Small alanines lying among long, charged side chains pose a double problem for a binder: it must cover nonpolar surface that offers little to grip, and it must accommodate the charges nearby. The largely helical site considered here, on a DUF892 family protein from Propylenella binzhouense, was a surface of this kind. All structures and binding outcomes below were computed, not measured.

Target sequence: MVRISGEEPGRRAARHRRSNGARGAGFRPEPWDRGEHSRSNRPPAGETKMHIDRFREMYVAELQEARSVEAMLAAALGKMAEAASDEELRKAFRTHREETVAHGAQVETILKRLKAGPLEHKDQAMQSIVREAEKMMGITEPGPLRDAALIASAQRVEHYEIALYGTLATYASSLGLEEDARQLGDILEDEKATDEELSDIAEGIVNPSAIEAG

Starting minibinder, 92 residues: DDSDFDLSNPRDREFLERLQAARDSGDADLFFSAVGDYLFGPDDDDDYNEELYDDIFNFGASLLASNAANGPMDAAFFASAAQELIDFALSR

In silico complex, binder last:
């Protein structure tokens, strides 16, 4: 059983964010100067909310990543549900697939309130996790061993999302966007509940069956 | 364009056929497994078409989010989603 859901390290490692100005080797006085180019990284003249706008841009970018994550996951859960043998596992994947579509729609609603849209982009971390799940499906036969591999893959997904939505909820709260923070917190709780359900299925049914099968 | 949806490509043809089955049945499992196999299937052949798959991914993501905002995810939902994705793929 893999359990990371109870882990609440200062996932707000961003609280030490100023200390990450490693670019301060004397060459880059501005912490956000990632490469001087004509993209106009300078704050607008008179903009006293530069840090809020910059932080808001990071929040929007992470929301766009989350939108991408939800879309990839919905498709992956469809394949995983088809591949799974245990009926409780199949039901869990199908239920979460529907939640995932709804979560994507909620993230788009948040983006629209921020006058932003989904970015045409696939989150690279989620893409890698999904490809690993695909590999595991290809090297296992239908049955309890495959089911155990599917749960392991799904829990990696859930913990990635727990980190992502925990961060997003905190960003939203820090920006005073309380409606966003509540919605993102609700999504976070759904992901935690799914992770707990997967642990229960693994411990109670799937892993014992996989051990007996081989 | 060599990034177009191409029915002479077995992967593209299989995707269309599976979407048609999902449209005809309204079966969510068929819909999502077809999409998952297409987007996350093996990428080890000469005809891997990243630009096309990204376009399909982005259109499908927006489609599902919009449709979910407008009604329940029932058989009519998935039949409609499958048809819209078929139309996009064939136009691509």
């Amino acid at each position: 059983m893999v359990r990371i859901s109870g882990e609440e390290p200062g996932r707000r490692a961003a609280r030490h964010r100023r200390s990450n100005g490693a670019r301060g080797a004397g060459f880059r006085p501005e912490p956000w100067d990632r490469g001087e180019h004509s993209r106009s990284n300078r704050p607008p003249a008179g903009e006293t909310k530069m840090h809020i706008d910059r932080f808001r841009e990071m929040y929007v970018a992470e929301l766009q990543e989350a939108r991408s994550v939800e879309a990839m996951l919905a498709a992956a859960l469809g394949k995983m549900a088809e591949a799974a043998s245990d009926e409780e596992l199949r039901k869990a994947f199908r239920t979460h697939r529907e939640e995932t579509v709804a979560h994507g729609a909620q993230v788009e609603t948040i983006l629209k309130r921020l006058k932003a849209g989904p970015l045409e982009h696939k989150d690279q971390a989620m893409q890698s996790i999904v490809r690993e799940a695909e590999k595991m499906m290809g090297i296992t036969e239908p049955g309890p061993l495959r089911d155990a591999a599917l749960i392991a893959s799904a829990q990696r997904v859930e913990h990635y999302e727990i980190a992502l939505y925990g961060t997003l909820a905190t960003y939203a709260s820090s920006l005073g966007l309380e409606e966003d923070a509540r919605q993102l917190g609700d999504i976070l709780e759904d992901e935690k509940a799914t992770d707990e359900e997967l642990s229960d299925i693994a411990e109670g049914i799937v892993n014992p069956s996989a051990i007996e099968a081989g | 364009d060599d990034s177009d949806f191409d029915l002479s490509n077995p992967r593209d043809r299989e995707f269309l056929e599976r979407l048609q089955a999902a449209r005809d049945s309204g079966d969510a499992d068929l819909f999502f497994s077809a999409v998952g196999d297409y987007l996350f299937g093996p990428d080890d052949d000469d005809d891997y078409n990243e630009e096309l798959y990204d376009d399909i991914f982005n259109f499908g993501a927006s489609l599902l989010a919009s449709n979910a905002a407008n009604g329940p995810m029932d058989a009519a939902f998935f039949a409609s989603a499958a048809q819209e994705l078929i139309d996009f793929a064939l136009s691509r």

The binder initially met the target mainly through its second and third helices. Its F32, F40 and F57 supplied nonpolar contact, while its D29, D37, D43 and D54 formed salt bridges to target arginines and lysines. Each step applied a pair of substitutions to the working design, meaning the best design up to that point.

The first step, D44E/A65F, was predicted to be strongly affinity-enhancing. In helix 3, the binder's A65 had rested against target A105 and E108; phenylalanine kept these neighbours and also reached R67, E70, A71, V101 and G104. Alanine and glycine leave room for a ring to lie close against a helix, which plausibly explained the gain, although the substitutions were not separated. Binder loop position 44 had no persistent contact before or after. As the binder shifted, its S62 gained a hydrogen bond to target R67 and its D43 lost the bridge to target R131. This variant became the working design.

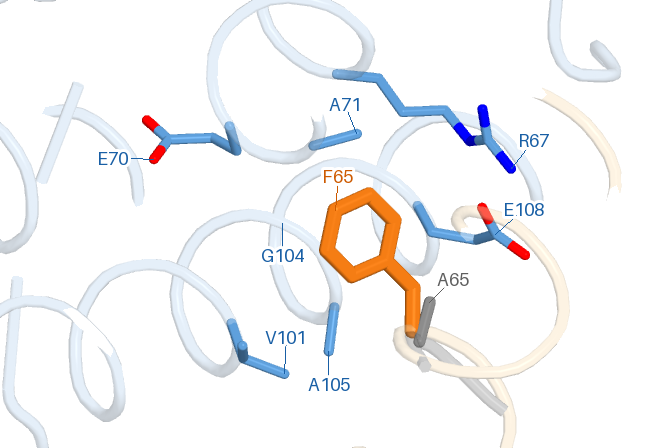
A65F beside target R67, E70, A71, V101, G104, A105 and E108, with the old side chain gray, the new one orange and target residues blue. Here and below, any dashes link polar atoms that lie close in one sampled model; only those that persist from model to model count as bonds in the text.

The D29E/G41W variant's predicted affinity for the target decreased. In helix 2, binder D29 had paired with both R94 and R97 of the target, whereas glutamate retained only R94, suggesting that reach mattered as well as charge. Tryptophan at binder loop position 41 merely traded glancing contact with target K79 and E134 for glancing contact with R131. Neither substitution was kept.

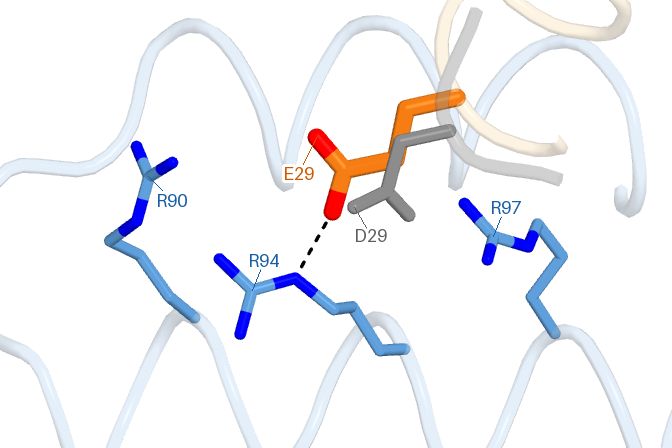
D29E with target R90, R94 and R97.

Following G36L/N58V, the modelled complex was less stable, and the pair was dropped. Leucine in helix 2 pressed against target A75, A76, K79 and E134, where glycine had hardly made contact, and valine in helix 3 added target P118 to an existing contact with E120. However, binder F32 left target V101, and binder D37 moved near the like charge of target E134. The added bulk may have displaced better interactions.

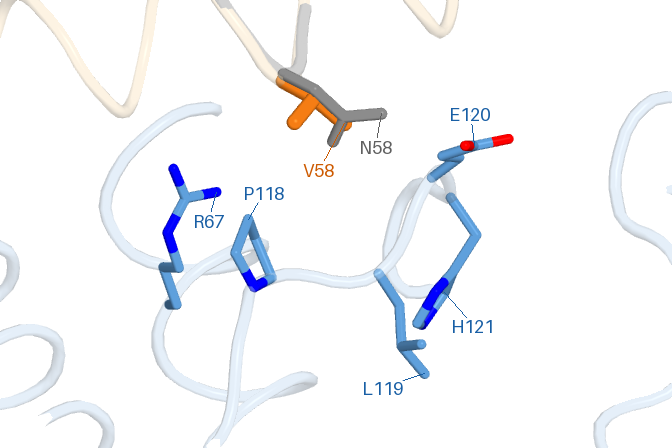
N58V near target P118, L119, E120 and H121, with the old binder laid onto the new pose.

With N9D/F77M, the binder's engagement with the target was expected to be enhanced. Neither loop position 9 nor position 77 in helix 4 touched the target consistently, before or after, and binder M73 lost contact with target V101 as the pose moved. The contacts did not explain the improvement. Both substitutions joined D44E/A65F in the working design.

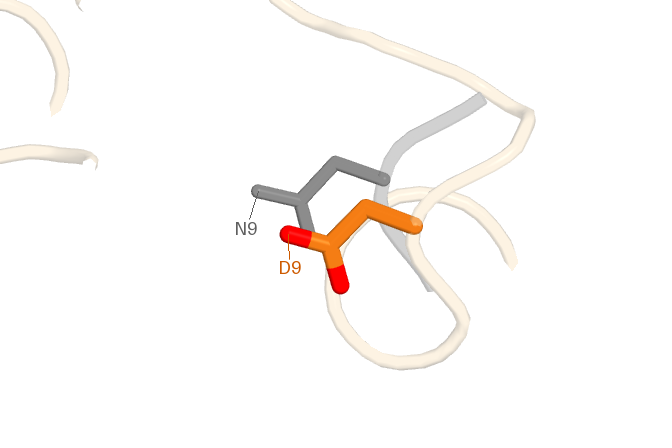
N9D, with no target residue close enough to be drawn.

The step D37P/F65Y was computed to be affinity-reducing. Proline removed the salt bridge from binder D37 to target K79 and may have strained helix 2. Tyrosine made hydrogen bonds to the backbone of target R67 and A71, but lacked the phenylalanine's contacts with E70 and V101. Either substitution could have been responsible, and neither was retained.

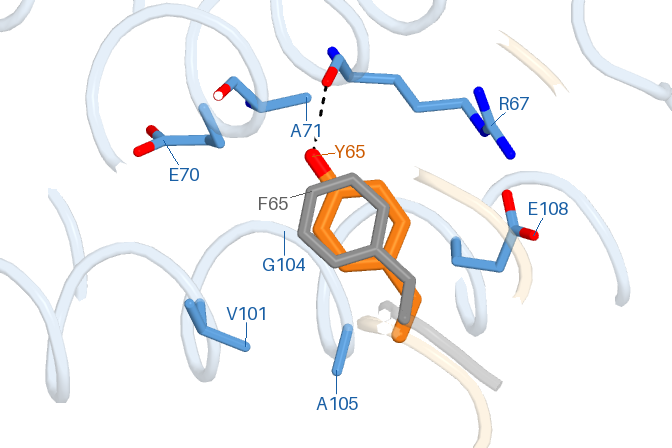
F65Y among target R67, E70, A71, V101, G104, A105 and E108.

The predicted affinity of the E44D/F57L variant was roughly maintained. In the working design, binder E44 had by now come to form a salt bridge with target R131, which the shorter aspartate lost. Leucine in helix 3 met target A71, M72 and K122 as phenylalanine had, so an aromatic ring appeared dispensable there. The working design stayed as it was.

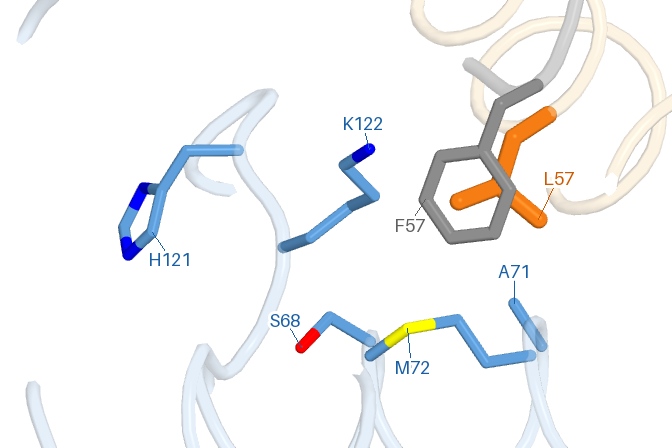
F57L with target S68, A71, M72, H121 and K122.

After F32Y/A61F, the complex was predicted to be far less stable. Tyrosine kept the contacts of binder F32 with target A74, R97 and V101. Binder A61 had only grazed target R67 and A71; its replacement leaned on A71, while binder F40 lost target A75 and E134. A poorly accommodated hydroxyl, or a ring wedging the helices apart, could have caused the loss. The pair was discarded.

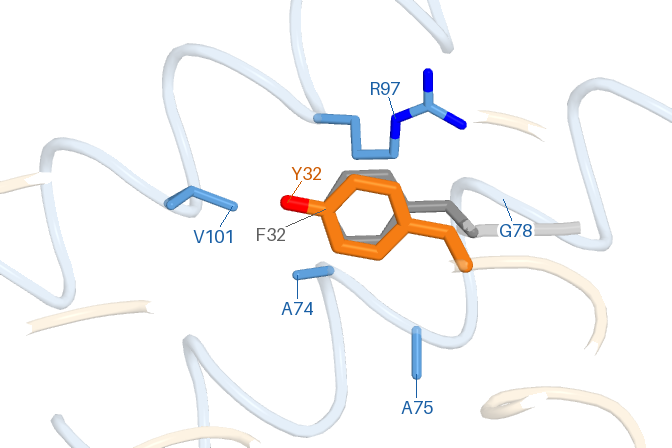
F32Y with target A74, A75, G78, R97 and V101.

A binder carrying E44D/N58D was expected to have its engagement largely preserved. The bridge to target R131 again disappeared, and binder D58 stayed against target E120 despite their like charges, perhaps because water screened the repulsion. The variant was not adopted.

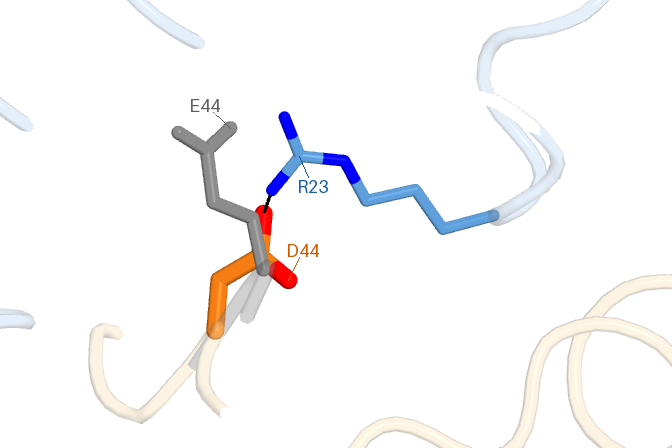
E44D and target R23, with the old binder laid onto the new pose.

E44D/L63Y was classed as approximately affinity-neutral in the prediction, leaving the working design unchanged. Position 63 in binder helix 3 had no lasting target contact with either side chain. Once more, the loop's salt bridge to target R131 was lost at little apparent cost.

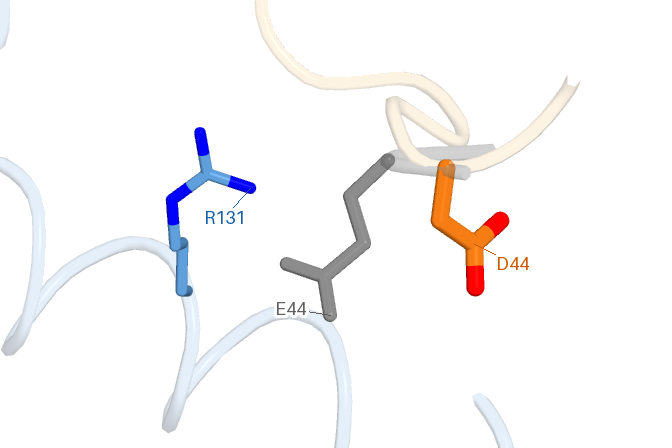
E44D with target R131.

For the A28Y/D37Y variant, computed affinity fell sharply. Binder A28 had scarcely reached target R97, whereas tyrosine hydrogen-bonded to it and also lay against E98. Yet binder Y37 found no steady partner in place of target K79, and binder S33 lost its contact with target E82. The new contacts evidently did not compensate for disturbing helix 2's fit, and the pair was set aside.

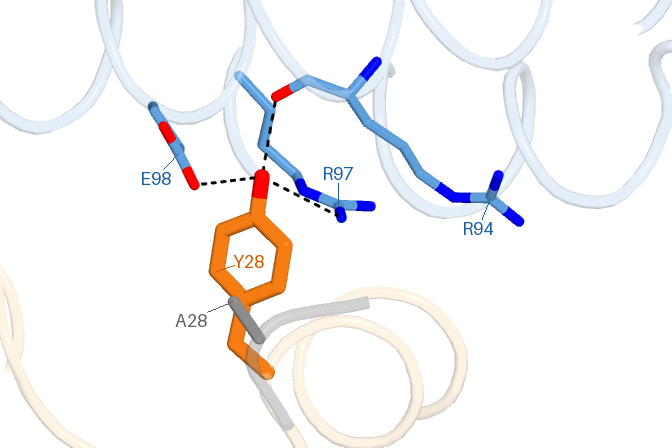
A28Y with target R94, R97 and E98.

Following S33N/A68L, the modelled complex was much less stable. Asparagine replaced the serine's simple contact with target E82 by hydrogen bonds to E82 and the backbone of K79. Leucine in helix 3 settled on target V101, which alanine had only brushed. The pose shifted, but these seemingly favorable contacts left the loss unexplained. Neither substitution went forward.

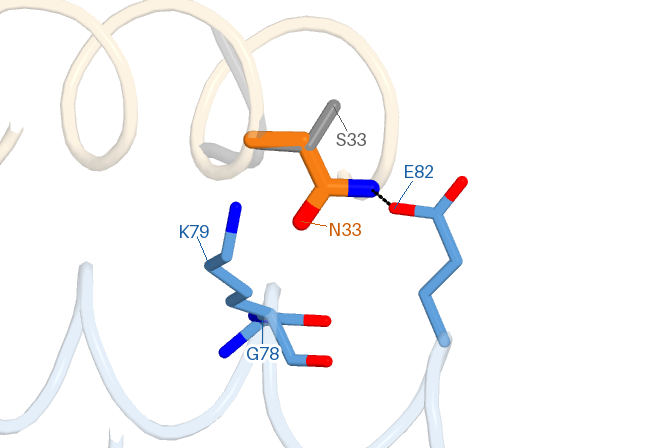
S33N near target G78, K79 and E82, with the old binder laid onto the new pose.

On taking D29L/V35S, the binder was expected to have severely impaired engagement. Leucine could not replace the aspartate's salt bridge to target R97, and serine gave up the valine's faint contact with target A75. Loss of the charge pair was a likely contributor, though serine may also have weakened helix 2 itself. The working design stood.

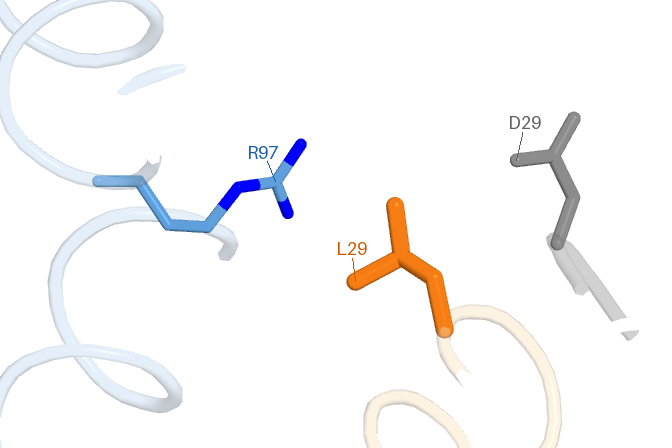
D29L and target R97, with the old binder laid onto the new pose.

The prediction for D54Y/L64P was strongly affinity-reducing. Tyrosine exchanged a salt bridge with target K122 for contact with E120 and H121, while proline nearly lost the leucine's hold on target V101. Because proline lacks the amide hydrogen that helical bonding requires, it may have distorted helix 3 immediately beside binder F65. The variant was rejected.

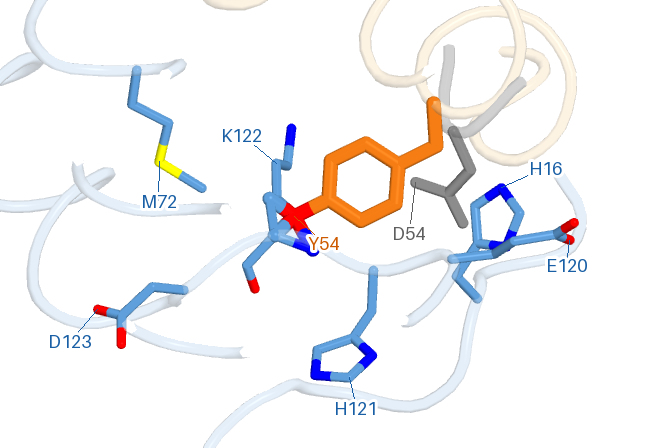
D54Y near target E120, H121, K122 and D123, with the old binder laid onto the new pose.

The D29S/F32R variant's predicted affinity decreased greatly, and it was not kept. It could not be placed reliably on the target, so its contacts were unknown. Both original residues had engaged target R97; removing the negative charge and putting a positive one in place of the ring plausibly turned attraction into repulsion.

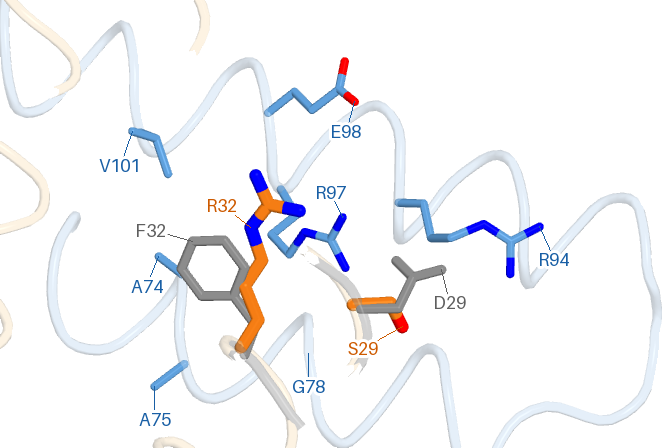
D29S/F32R laid onto the earlier design's pose, near target A74, R94, R97 and V101.

After F40N/G41Y, the computed complex was far less stable. Binder F40 had spread across target M72, A75, A76, V130 and E134, whereas asparagine offered only a hydrogen bond to E134. Tyrosine lost the glycine's light touch on target K79, and binder D54 parted from target K122. Uncovering the largely nonpolar patch was the likeliest cause. Both substitutions were dropped.

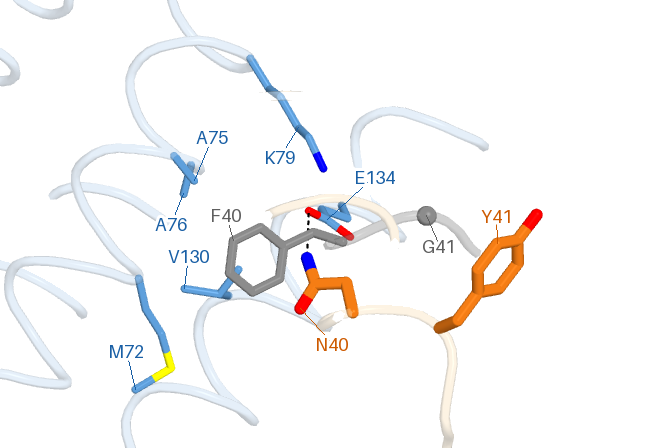
F40N/G41Y with target M72, A75, A76, K79, V130 and E134.

With R18Y/F65V, engagement was expected to be greatly impaired. In helix 1, tyrosine forfeited the salt bridge from binder R18 to target E82. Valine touched target G104, A105 and E108 but fell short of R67, E70, A71 and V101. This was consistent with a need for a large ring at binder position 65, although the lost bridge could have shared the blame. The working design was retained.

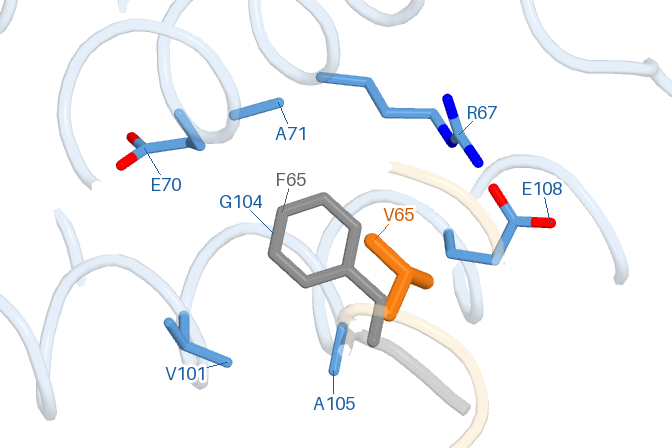
F65V with target R67, E70, A71, V101, G104, A105 and E108.

E44D/A61I was predicted to be affinity-reducing and was not carried forward. Since losing the bridge to target R131 had been tolerated in other pairings, isoleucine was the more probable cause. It bore on target R67 and A71, which alanine had only skimmed, while binder F40 withdrew from target A76 and E134. As with phenylalanine at binder position 61, bulk seemed to cost contact elsewhere.

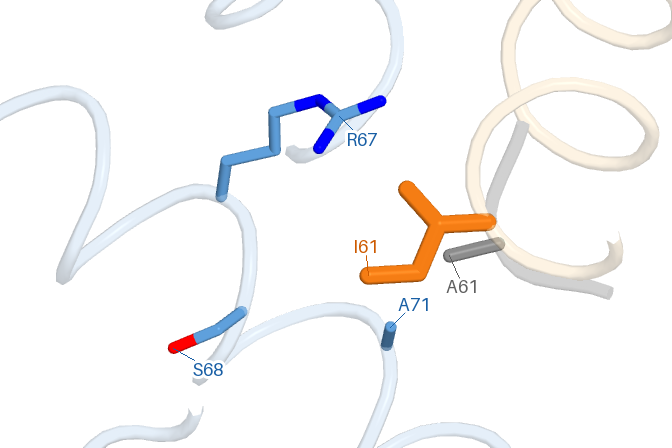
A61I with target R67, S68 and A71.

The D37F/F40L variant's modelled affinity was about maintained, and it did not replace the working design. Leucine still covered target A75, A76 and V130, though not M72 or E134. Binder F37 made no steady contact, so the bridge to target K79 appeared expendable here, perhaps offset by a new hydrogen bond from binder S33 to target E82 and closer contact between binder V35 and target A75.

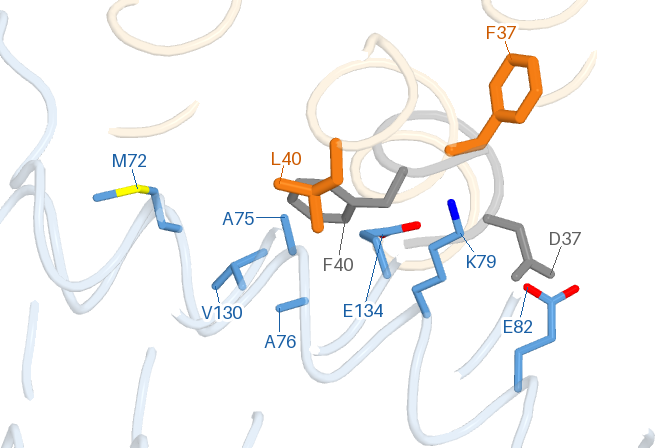
D37F/F40L with target M72, A75, A76, K79, E82, V130 and E134.

The best design overall was the one reached at the fourth step, N9D/D44E/A65F/F77M. It was predicted to bind far better than the starting design, with a confidently modelled interface.

Final sequence: DDSDFDLSDPRDREFLERLQAARDSGDADLFFSAVGDYLFGPDEDDDYNEELYDDIFNFGASLLFSNAANGPMDAAMFASAAQELIDFALSR

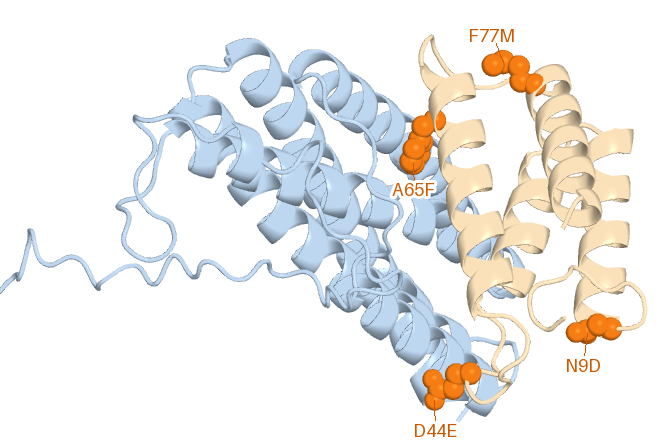
The final complex, with the target pale blue, the binder pale orange and the side chains of N9D/D44E/A65F/F77M as orange spheres.

Taken together, the predictions favored nonpolar side chains on binder helices 2 and 3, laid over the target's alanine-rich surface. They favored phenylalanine at binder position 65, across target A71, V101, G104 and A105, and at position 32, against target A74, R97 and V101. Binder positions 40 and 57 accepted phenylalanine or leucine, and position 61 was best left small. Around this core, the favored design paired binder D29 with target R97, binder D54 with target K122 and binder R18 with target E82, while the bridges from binder D37 and E44 seemed less important. Binder D9 and M77 helped as a pair, for no evident reason.

Because substitutions came in pairs, most of these assignments remained inferences. With that reservation, the predictions argued against proline in the contacting helices, polar replacements for the binder's F32, F40 or F65, and extra bulk at closely approaching binder positions such as 28, 36, 61 and 68, where added contact repeatedly accompanied weaker predicted binding.